An antibody Fv against the small subunit of exodeoxyribonuclease 7

An arginine on one of the target's helices, with acidic side chains on either side, was the landmark of this site. The target was the exodeoxyribonuclease 7 small subunit from Porphyromonas, and the binder an antibody Fv. All structures and binding effects here were computed estimates, untested by experiment.

Target: MATKNKTDNISKLSYDEALQEAEDILRRLENEKLPIDQVIAQSRRVASLIKHCKVKITEVSKEVDDILDDLQDDEDIRP

Starting Fv: VH: EVQLVESGGGLVQPGGSLRLSCAASGFTSNFQGMHWVRQAPGKGLEWVAGIFLSSGRTYYADSVKGRFTISADTSKNTAYLQMNSLRAEDTAVYYCAREGPGNIYSFEYWGQGTLVTVSS VL: DIQMTQSPSSLSASVGDRVTITCRASQFDDTALTAWYQQKPGKAPKLLIYGASSLQSGVPSRFSGSGSGTDFTLTISSLQPEDFATYYCQQSSPSSSTFGQGTKVEIK

Backbone model:
Amino acid sequence: MATKNKTDNISKLSYDEALQEAEDILRRLENEKLPIDQVIAQSRRVASLIKHCKVKITEVSKEVDDILDDLQDDEDIRP
Amino acid sequence: EVQLVESGGGLVQPGGSLRLSCAASGFTSNFQGMHWVRQAPGKGLEWVAGIFLSSGRTYYADSVKGRFTISADTSKNTAYLQMNSLRAEDTAVYYCAREGPGNIYSFEYWGQGTLVTVSS
Amino acid sequence: DIQMTQSPSSLSASVGDRVTITCRASQFDDTALTAWYQQKPGKAPKLLIYGASSLQSGVPSRFSGSGSGTDFTLTISSLQPEDFATYYCQQSSPSSSTFGQGTKVEIK
């Protein structure tokens, strides 16, 4: 069983850092002959990086919603 | 037939600068990472910096961040390490290393090392 | 940042002995990759094991790696004269790499 803890190194990555690493791994998976155990391990890492990117997108979406709520408090909405 | 050859080491005073080169030959693609690893006399290995050749993205150990810059010229199959603001604790043999096509983030290929001595 | 602690720092052993070296990561990362290297005096390190347990091409089968989570082990099933060296574990990702402090294996 895979175990996880709160100190996952991926959690420290920004959206851009995680996306860039995922892209770099994918290029290697597509362009190199890797042993199947490395293909599996690196695919798991890509999935974790993309999951982290989704978390970051959710955080940004909430921040954008908060900014939009602040704008609605201060201005007239136009069509 | 795969080779990595470092050059540019030497004696330098504290606060000085050096530029190391790592000439690579026998590699068929630029998807693997290139790295610098150093070893102070009588001490263990310390990763210094890495560059992912396909994207150009660079990474640094905290001990050198802001002082060292890794770069690569893929047309010349050469990686570089610009070392500025050198300190006595930077004295080490500097190895360049490259990941293999079958092992991600593991350093399959190593050069012979080049000595950097930082002293007054 | 992640630290890798090897045990023991050094050991003395006889030819034919089973040697076990451990490496512990300060933080769990189920996506990081662990490697083991051998280094002889005056030479560059040599990759032995990648992905925690995969044997590098050209490395004798007496070397094996195991472990997951935070605990990793390099085993030499029957120590040979050419195996007296310093061994390093490494945990790595594209953004960082950390070596253990090394384990010196000496002939008794």

Numbering runs sequentially along each chain; binder residues carry VH or VL, and the rest are the target's. That arginine, Arg28, began in a salt bridge with VH Glu99, with VH Ile104 against it. CDR-H2 lay along Glu17, Gln20 and Asp24, while CDR-L1 reached the N-terminal tail and Arg45. Each step was compared with the template, the best design up to then.

The first step paired VL T31Q with VL P94D. VL Thr31 had rested on Arg45, and VL Pro94 on Glu21. Predicted affinity worsened. The variant had no reliable docking geometry. An aspartate beside Glu21 may have been repelled, though the two swaps could not be separated.

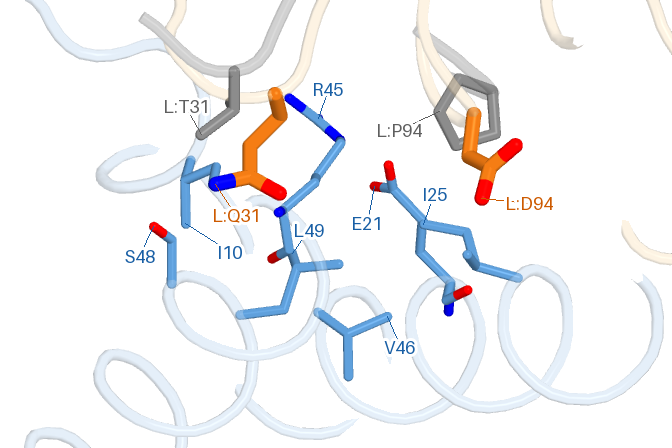
VL T31Q and P94D laid onto the template's pose near Glu21, Ile25 and Arg45, with old side chains gray, new ones orange and target residues blue. Throughout, dashed lines are the polar contacts of just the one model drawn; the description keeps to bonds found in a majority of the models.

Next came VH F31P, VH P101E, VL F28I and VL Y50D. VH Phe31 had lain against Arg27 and Asn31, VH Pro101 had grazed Arg28 and Glu32 through Leu34, VL Phe28 had covered Lys4 and Asn5, and VL Tyr50 had met Pro35 and Gln38. For this variant, computed affinity declined. No convincing pose emerged, perhaps because three aromatic rings were removed at once.

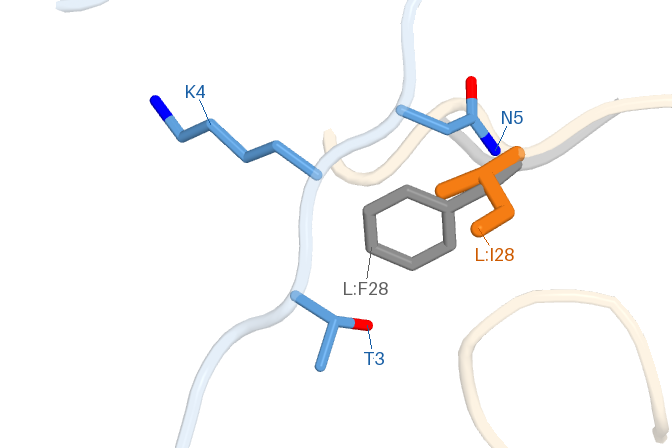
VL F28I overlaid on the template's pose beside Thr3, Lys4 and Asn5.

Step three combined VH G102Q and VL Q27S. The glycine had skimmed Lys33, Leu34, Pro35 and Gln38; VL Gln27 had no lasting contact. This form was predicted to grip less tightly. Its placement was uncertain, and a glutamine may have crowded the place where CDR-H3 passed the target's loop.

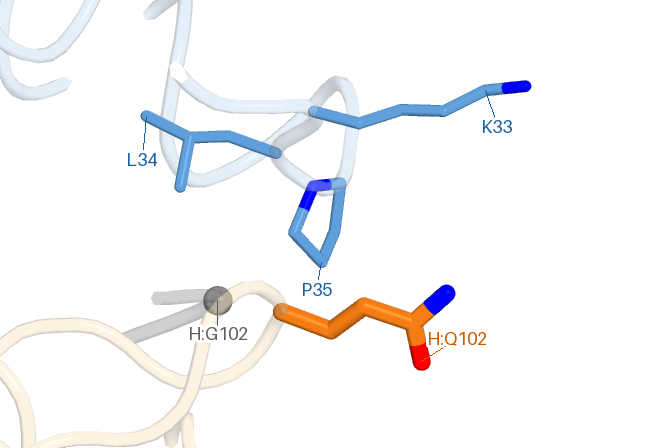
VH G102Q beside Lys33, Leu34 and Pro35.

VH Y105Q was then tried with VL Q27R. The tyrosine had lightly touched Glu21, Ile25, Arg28 and Gln42, while VL Gln27 stood clear. With these swaps, affinity was expected to decrease. The complex could not be modelled confidently. Such light contacts hardly explained the loss, though the ring may have supported CDR-H3.

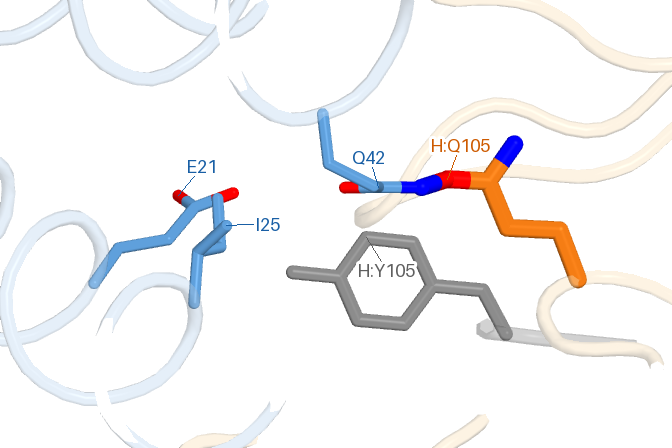
VH Y105Q near Glu21, Ile25 and Gln42.

Step five made VH Q32D, VH Y105L, VL F28L and VL S95Y. VH Gln32 had leaned on Arg28 and hydrogen-bonded to Glu32, VH Tyr105 and VL Phe28 sat as before, and VL Ser95 had no regular partner. The modelled interaction lost strength against the template. Again the pose was unsettled. Facing Glu32 with another acid was one plausible cost, and losing two rings another.

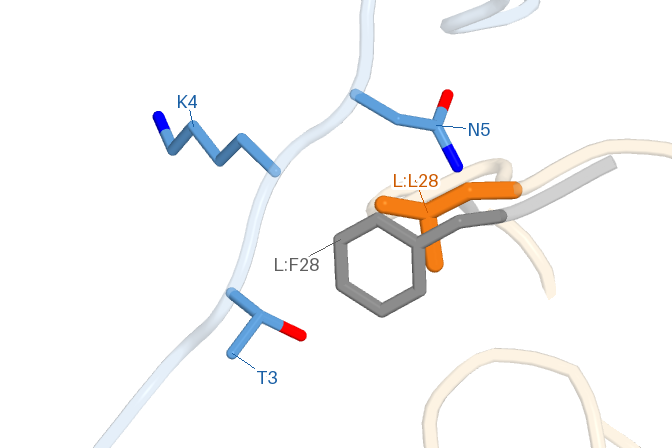
VL F28L overlaid on the template's pose near Thr3, Lys4 and Asn5.

Step six brought together VH R57Y and VL T31G. VH Arg57 had touched Gln20 and formed a salt bridge with Glu17, and VL Thr31 had sat on Arg45. The pair appeared to leave predicted affinity far higher, and both swaps entered the template.

The pose shifted. VH Tyr57 lay across Gln20, Glu23 and Asp24, hydrogen-bonding to Glu23, and the backbone of VL Gly31 bonded to Gln42. VH Tyr59 gained hydrogen bonds to Asp24 and the Gln20 backbone. In exchange, VH Phe31 left Arg27, VH Gln32 left Arg28, and VH Ile104 lost its backbone bond to Gln38. Removing the threonine side chain may have let CDR-L1 settle closer, but neither swap was tested alone.

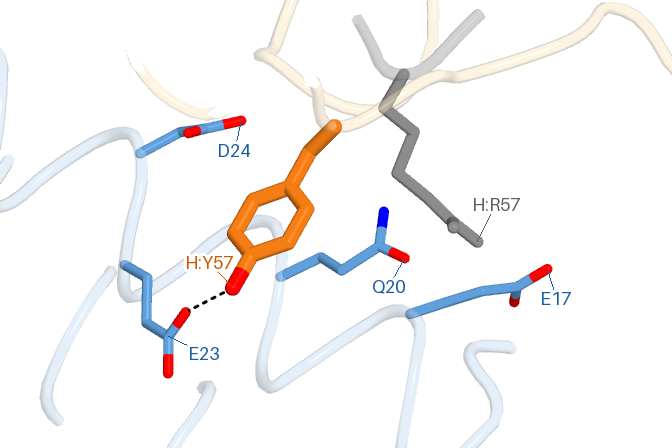
VH R57Y among Glu17, Gln20, Glu23 and Asp24.

Two aspartates followed, VH F31D and VL G31D. The phenylalanine now rested on Asn31, and the glycine held its backbone bond to Gln42. Predicted affinity worsened sharply. No dependable pose remained. Nearby Arg44 and Arg45 might seem to invite an acid at VL 31, but there may have been no room, and the VH aspartate would have been near Glu32.

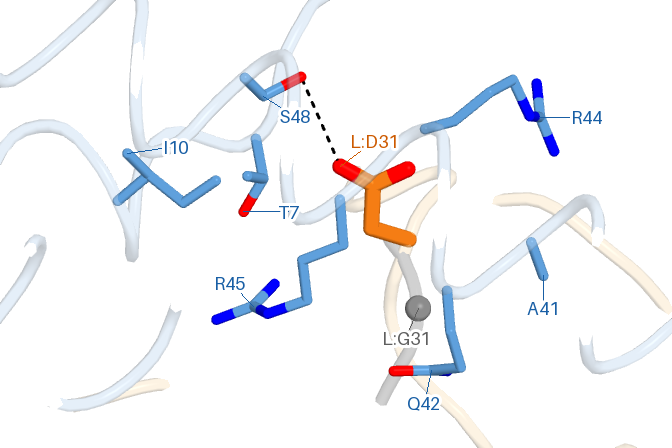
VL G31D near Ala41, Gln42, Arg44 and Arg45.

Step eight introduced VH S54K and VL P94Q. The serine had just brushed Arg27, and the proline had lain against Glu21 and Ile25. For this variant, computed affinity improved, and it became the template.

VH Lys54 still only brushed Arg27. VL Gln94 kept the proline's contacts, added Asp24 and hydrogen-bonded to Arg28, although VH Tyr59 lost its bond to the Gln20 backbone and VL Asp29 let go of Asn9. The glutamine was the likelier contributor: a neutral amide could reach Arg28 between two acids without the repulsion the earlier aspartate risked.

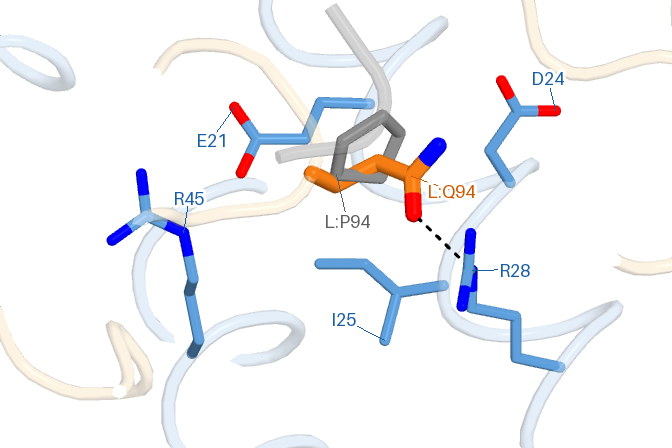
VL P94Q among Glu21, Asp24, Ile25 and Arg28.

VH F52L and VH I104R came next. The phenylalanine had spanned Asp24, Arg27 and Arg28, and the isoleucine had sat against Arg28 and Leu34. This form was predicted to grip far less tightly. It found no trustworthy pose. Both swaps disturbed the nonpolar surroundings of Arg28, and the new arginine probably put like charges together.

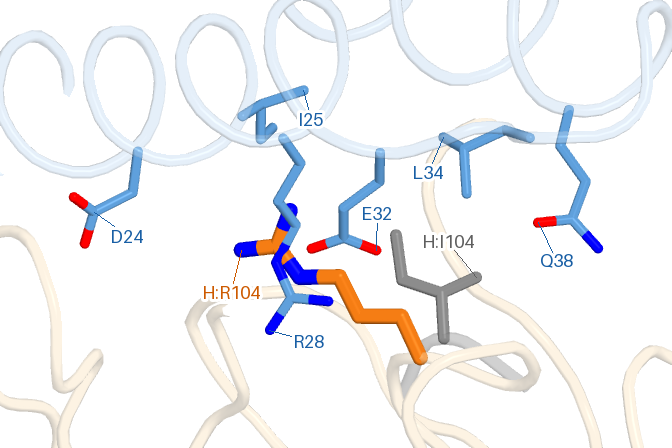
VH I104R overlaid on the template's pose near Arg28, Glu32 and Leu34.

Step ten combined VH F31L, VH S55D, VH I104L and VL G31D. VH Phe31 had touched Asn31 and Glu32, and VH Ser55 had met Arg27 and hydrogen-bonded to Asp24. VH Ile104 still lay on Arg28 and Leu34, and VL Gly31 still bonded to Gln42. Affinity was expected to fall steeply. The docking was unresolved. Replacing the hydroxyl beside Asp24 with a carboxylate looked costly, as did filling the glycine position, so the leucines could not be judged.

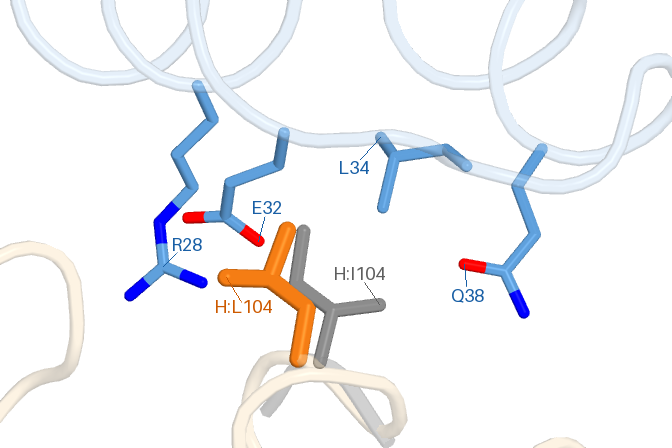
VH I104L overlaid on the template's pose near Arg28, Leu34 and Gln38.

Step eleven made VH Y57N, VH N103Q, VL D30E and VL S95A. VH Tyr57 had covered Gln20 and Asp24 and bonded to Glu23, while VH Asn103 had no stable contact. VL Asp30 had a salt bridge to Arg44 and a backbone bond to Arg45, and VL Ser95 a hydrogen bond to Glu21. The modelled interaction gained strength over the template, and all four swaps were carried forward.

VH Asn57 stayed on Gln20 and hydrogen-bonded to Asp24 in place of Glu23; VH Gln103 remained unengaged. VL Glu30 kept the backbone bond and still touched Arg44, without the salt bridge, and VL Ala95 simply rested on Glu21. Another donor for Asp24 may have helped, but with polar contacts also lost, the explanation was incomplete.

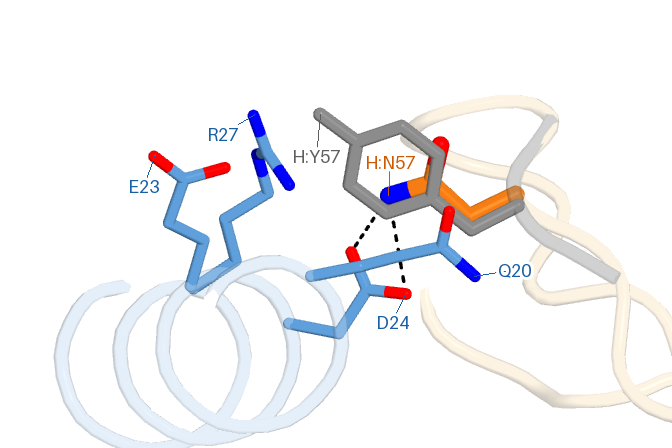
VH Y57N beside Gln20, Glu23 and Asp24.

Then came VH Y59R and VH G102T. The tyrosine had lain along Gln20 and Glu21 and bonded to Asp24; the glycine had grazed Glu32, Lys33 and Leu34. These swaps seemed to leave predicted affinity lower. VH Arg59 found no steady partner despite the nearby acids, and VH Thr102 only skimmed Lys33 and Leu34. VH Ser55 came off Arg27, VH Thr58 off Gln20 and VL Ala95 off Glu21. Opposite charge was apparently a poor substitute for a well-placed ring and hydroxyl.

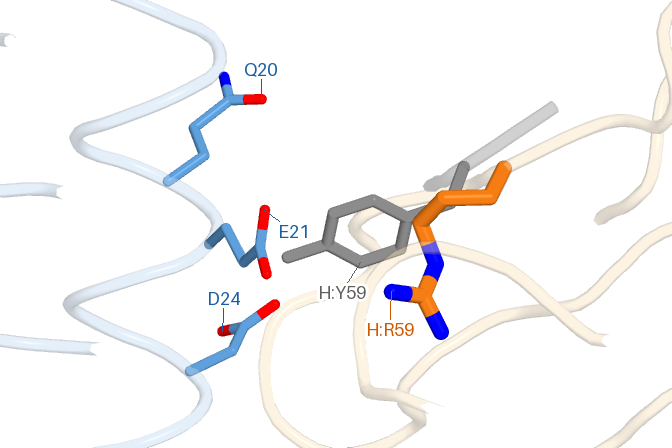
VH Y59R near Gln20, Glu21 and Asp24.

Step thirteen tried VH G102A and VL G31S, the first glycine lying lightly against Glu32 through Leu34 and the second bonded to Gln42. Predicted affinity worsened greatly. The Fv moved: VH Ala102 met Pro35, and VL Ser31 touched Arg44 without the Gln42 bond. VH Phe52 and VH Ser55 left Arg27, and VH Tyr105 left Arg28, while VH Phe31 and VH Lys54 settled on Arg27 and VH Gln32 bonded to Glu32. Even a small side chain, at one or both positions, may have displaced the binder.

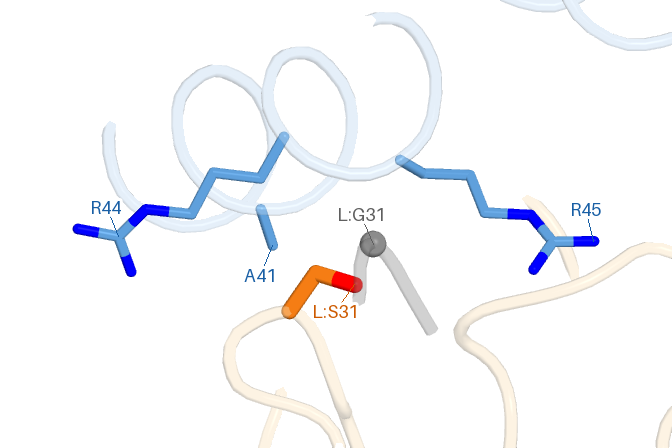
VL G31S near Ala41, Arg44 and Arg45, with the template overlaid on the new pose.

VH T58I was next paired with VL A95P. The threonine's backbone had bonded to Gln20, and the alanine had touched Glu21. For this variant, computed affinity declined markedly. Both contacts survived, so the immediate neighbors did not explain it. Elsewhere VH Phe52 lost Arg27 and Arg28 and VH Ser55 lost Arg27, while VH Phe31 took up Arg27 and VH Gln32 engaged Arg28 and Glu32. Altered loop shape may have traded central packing for weaker CDR-H1 contacts.

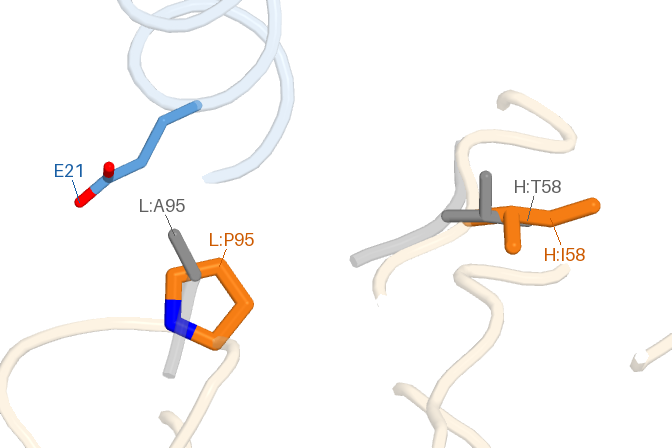
VH T58I and VL A95P, with the target's Glu21.

Step fifteen combined VL G31R and VL S93P. The glycine had bonded to Gln42, and the serine had faintly touched Glu21 and Arg45. This form was predicted to grip much less tightly. No credible pose was found. An arginine would probably have been both cramped and repelled beside Arg44 and Arg45, and the proline may have strained CDR-L3.

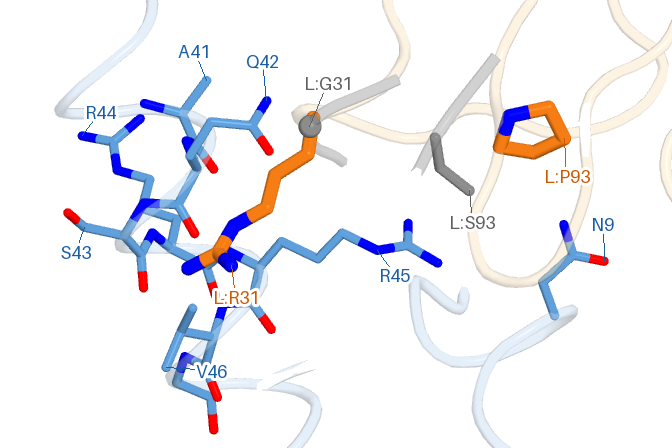
VL G31R and S93P overlaid on the template's pose near Gln42, Arg44 and Arg45.

The best design was the template from step eleven, with a confidently modelled interface and a predicted affinity far above the start. It carried VH S54K, R57N and N103Q, and VL D30E, T31G, P94Q and S95A.

Best design: VH: EVQLVESGGGLVQPGGSLRLSCAASGFTSNFQGMHWVRQAPGKGLEWVAGIFLKSGNTYYADSVKGRFTISADTSKNTAYLQMNSLRAEDTAVYYCAREGPGQIYSFEYWGQGTLVTVSS VL: DIQMTQSPSSLSASVGDRVTITCRASQFDEGALTAWYQQKPGKAPKLLIYGASSLQSGVPSRFSGSGSGTDFTLTISSLQPEDFATYYCQQSSQASSTFGQGTKVEIK

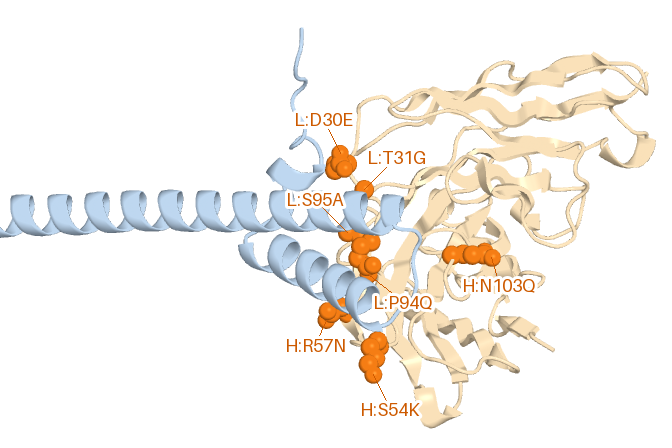
The final complex, target pale blue and binder pale orange, with side chains changed from the start as orange spheres.

Since swaps always came in groups, preferences at single positions remained inferences. The predictions favored enclosing Arg28 with the nonpolar side chains of VH Phe52 and VH Ile104 and the ring of VH Tyr105, with VH Glu99 supplying a salt bridge and VL Gln94 a hydrogen bond. Asp24 was best served by neutral donors: VH Ser55, VH Asn57 and VH Tyr59. On the basic side, the models favored acidic VL Asp29 and VL Glu30 against Arg45 and Arg44, and glycine at VL 31, its backbone bonded to Gln42. They disfavored designs that added side chains at VL 31 or VH 102, removed the aromatics at VH 31, 52, 59 or 105, introduced prolines into CDR-L3, or placed acids beside Glu21, Asp24 and Glu32 or arginines beside Arg28 and Arg45.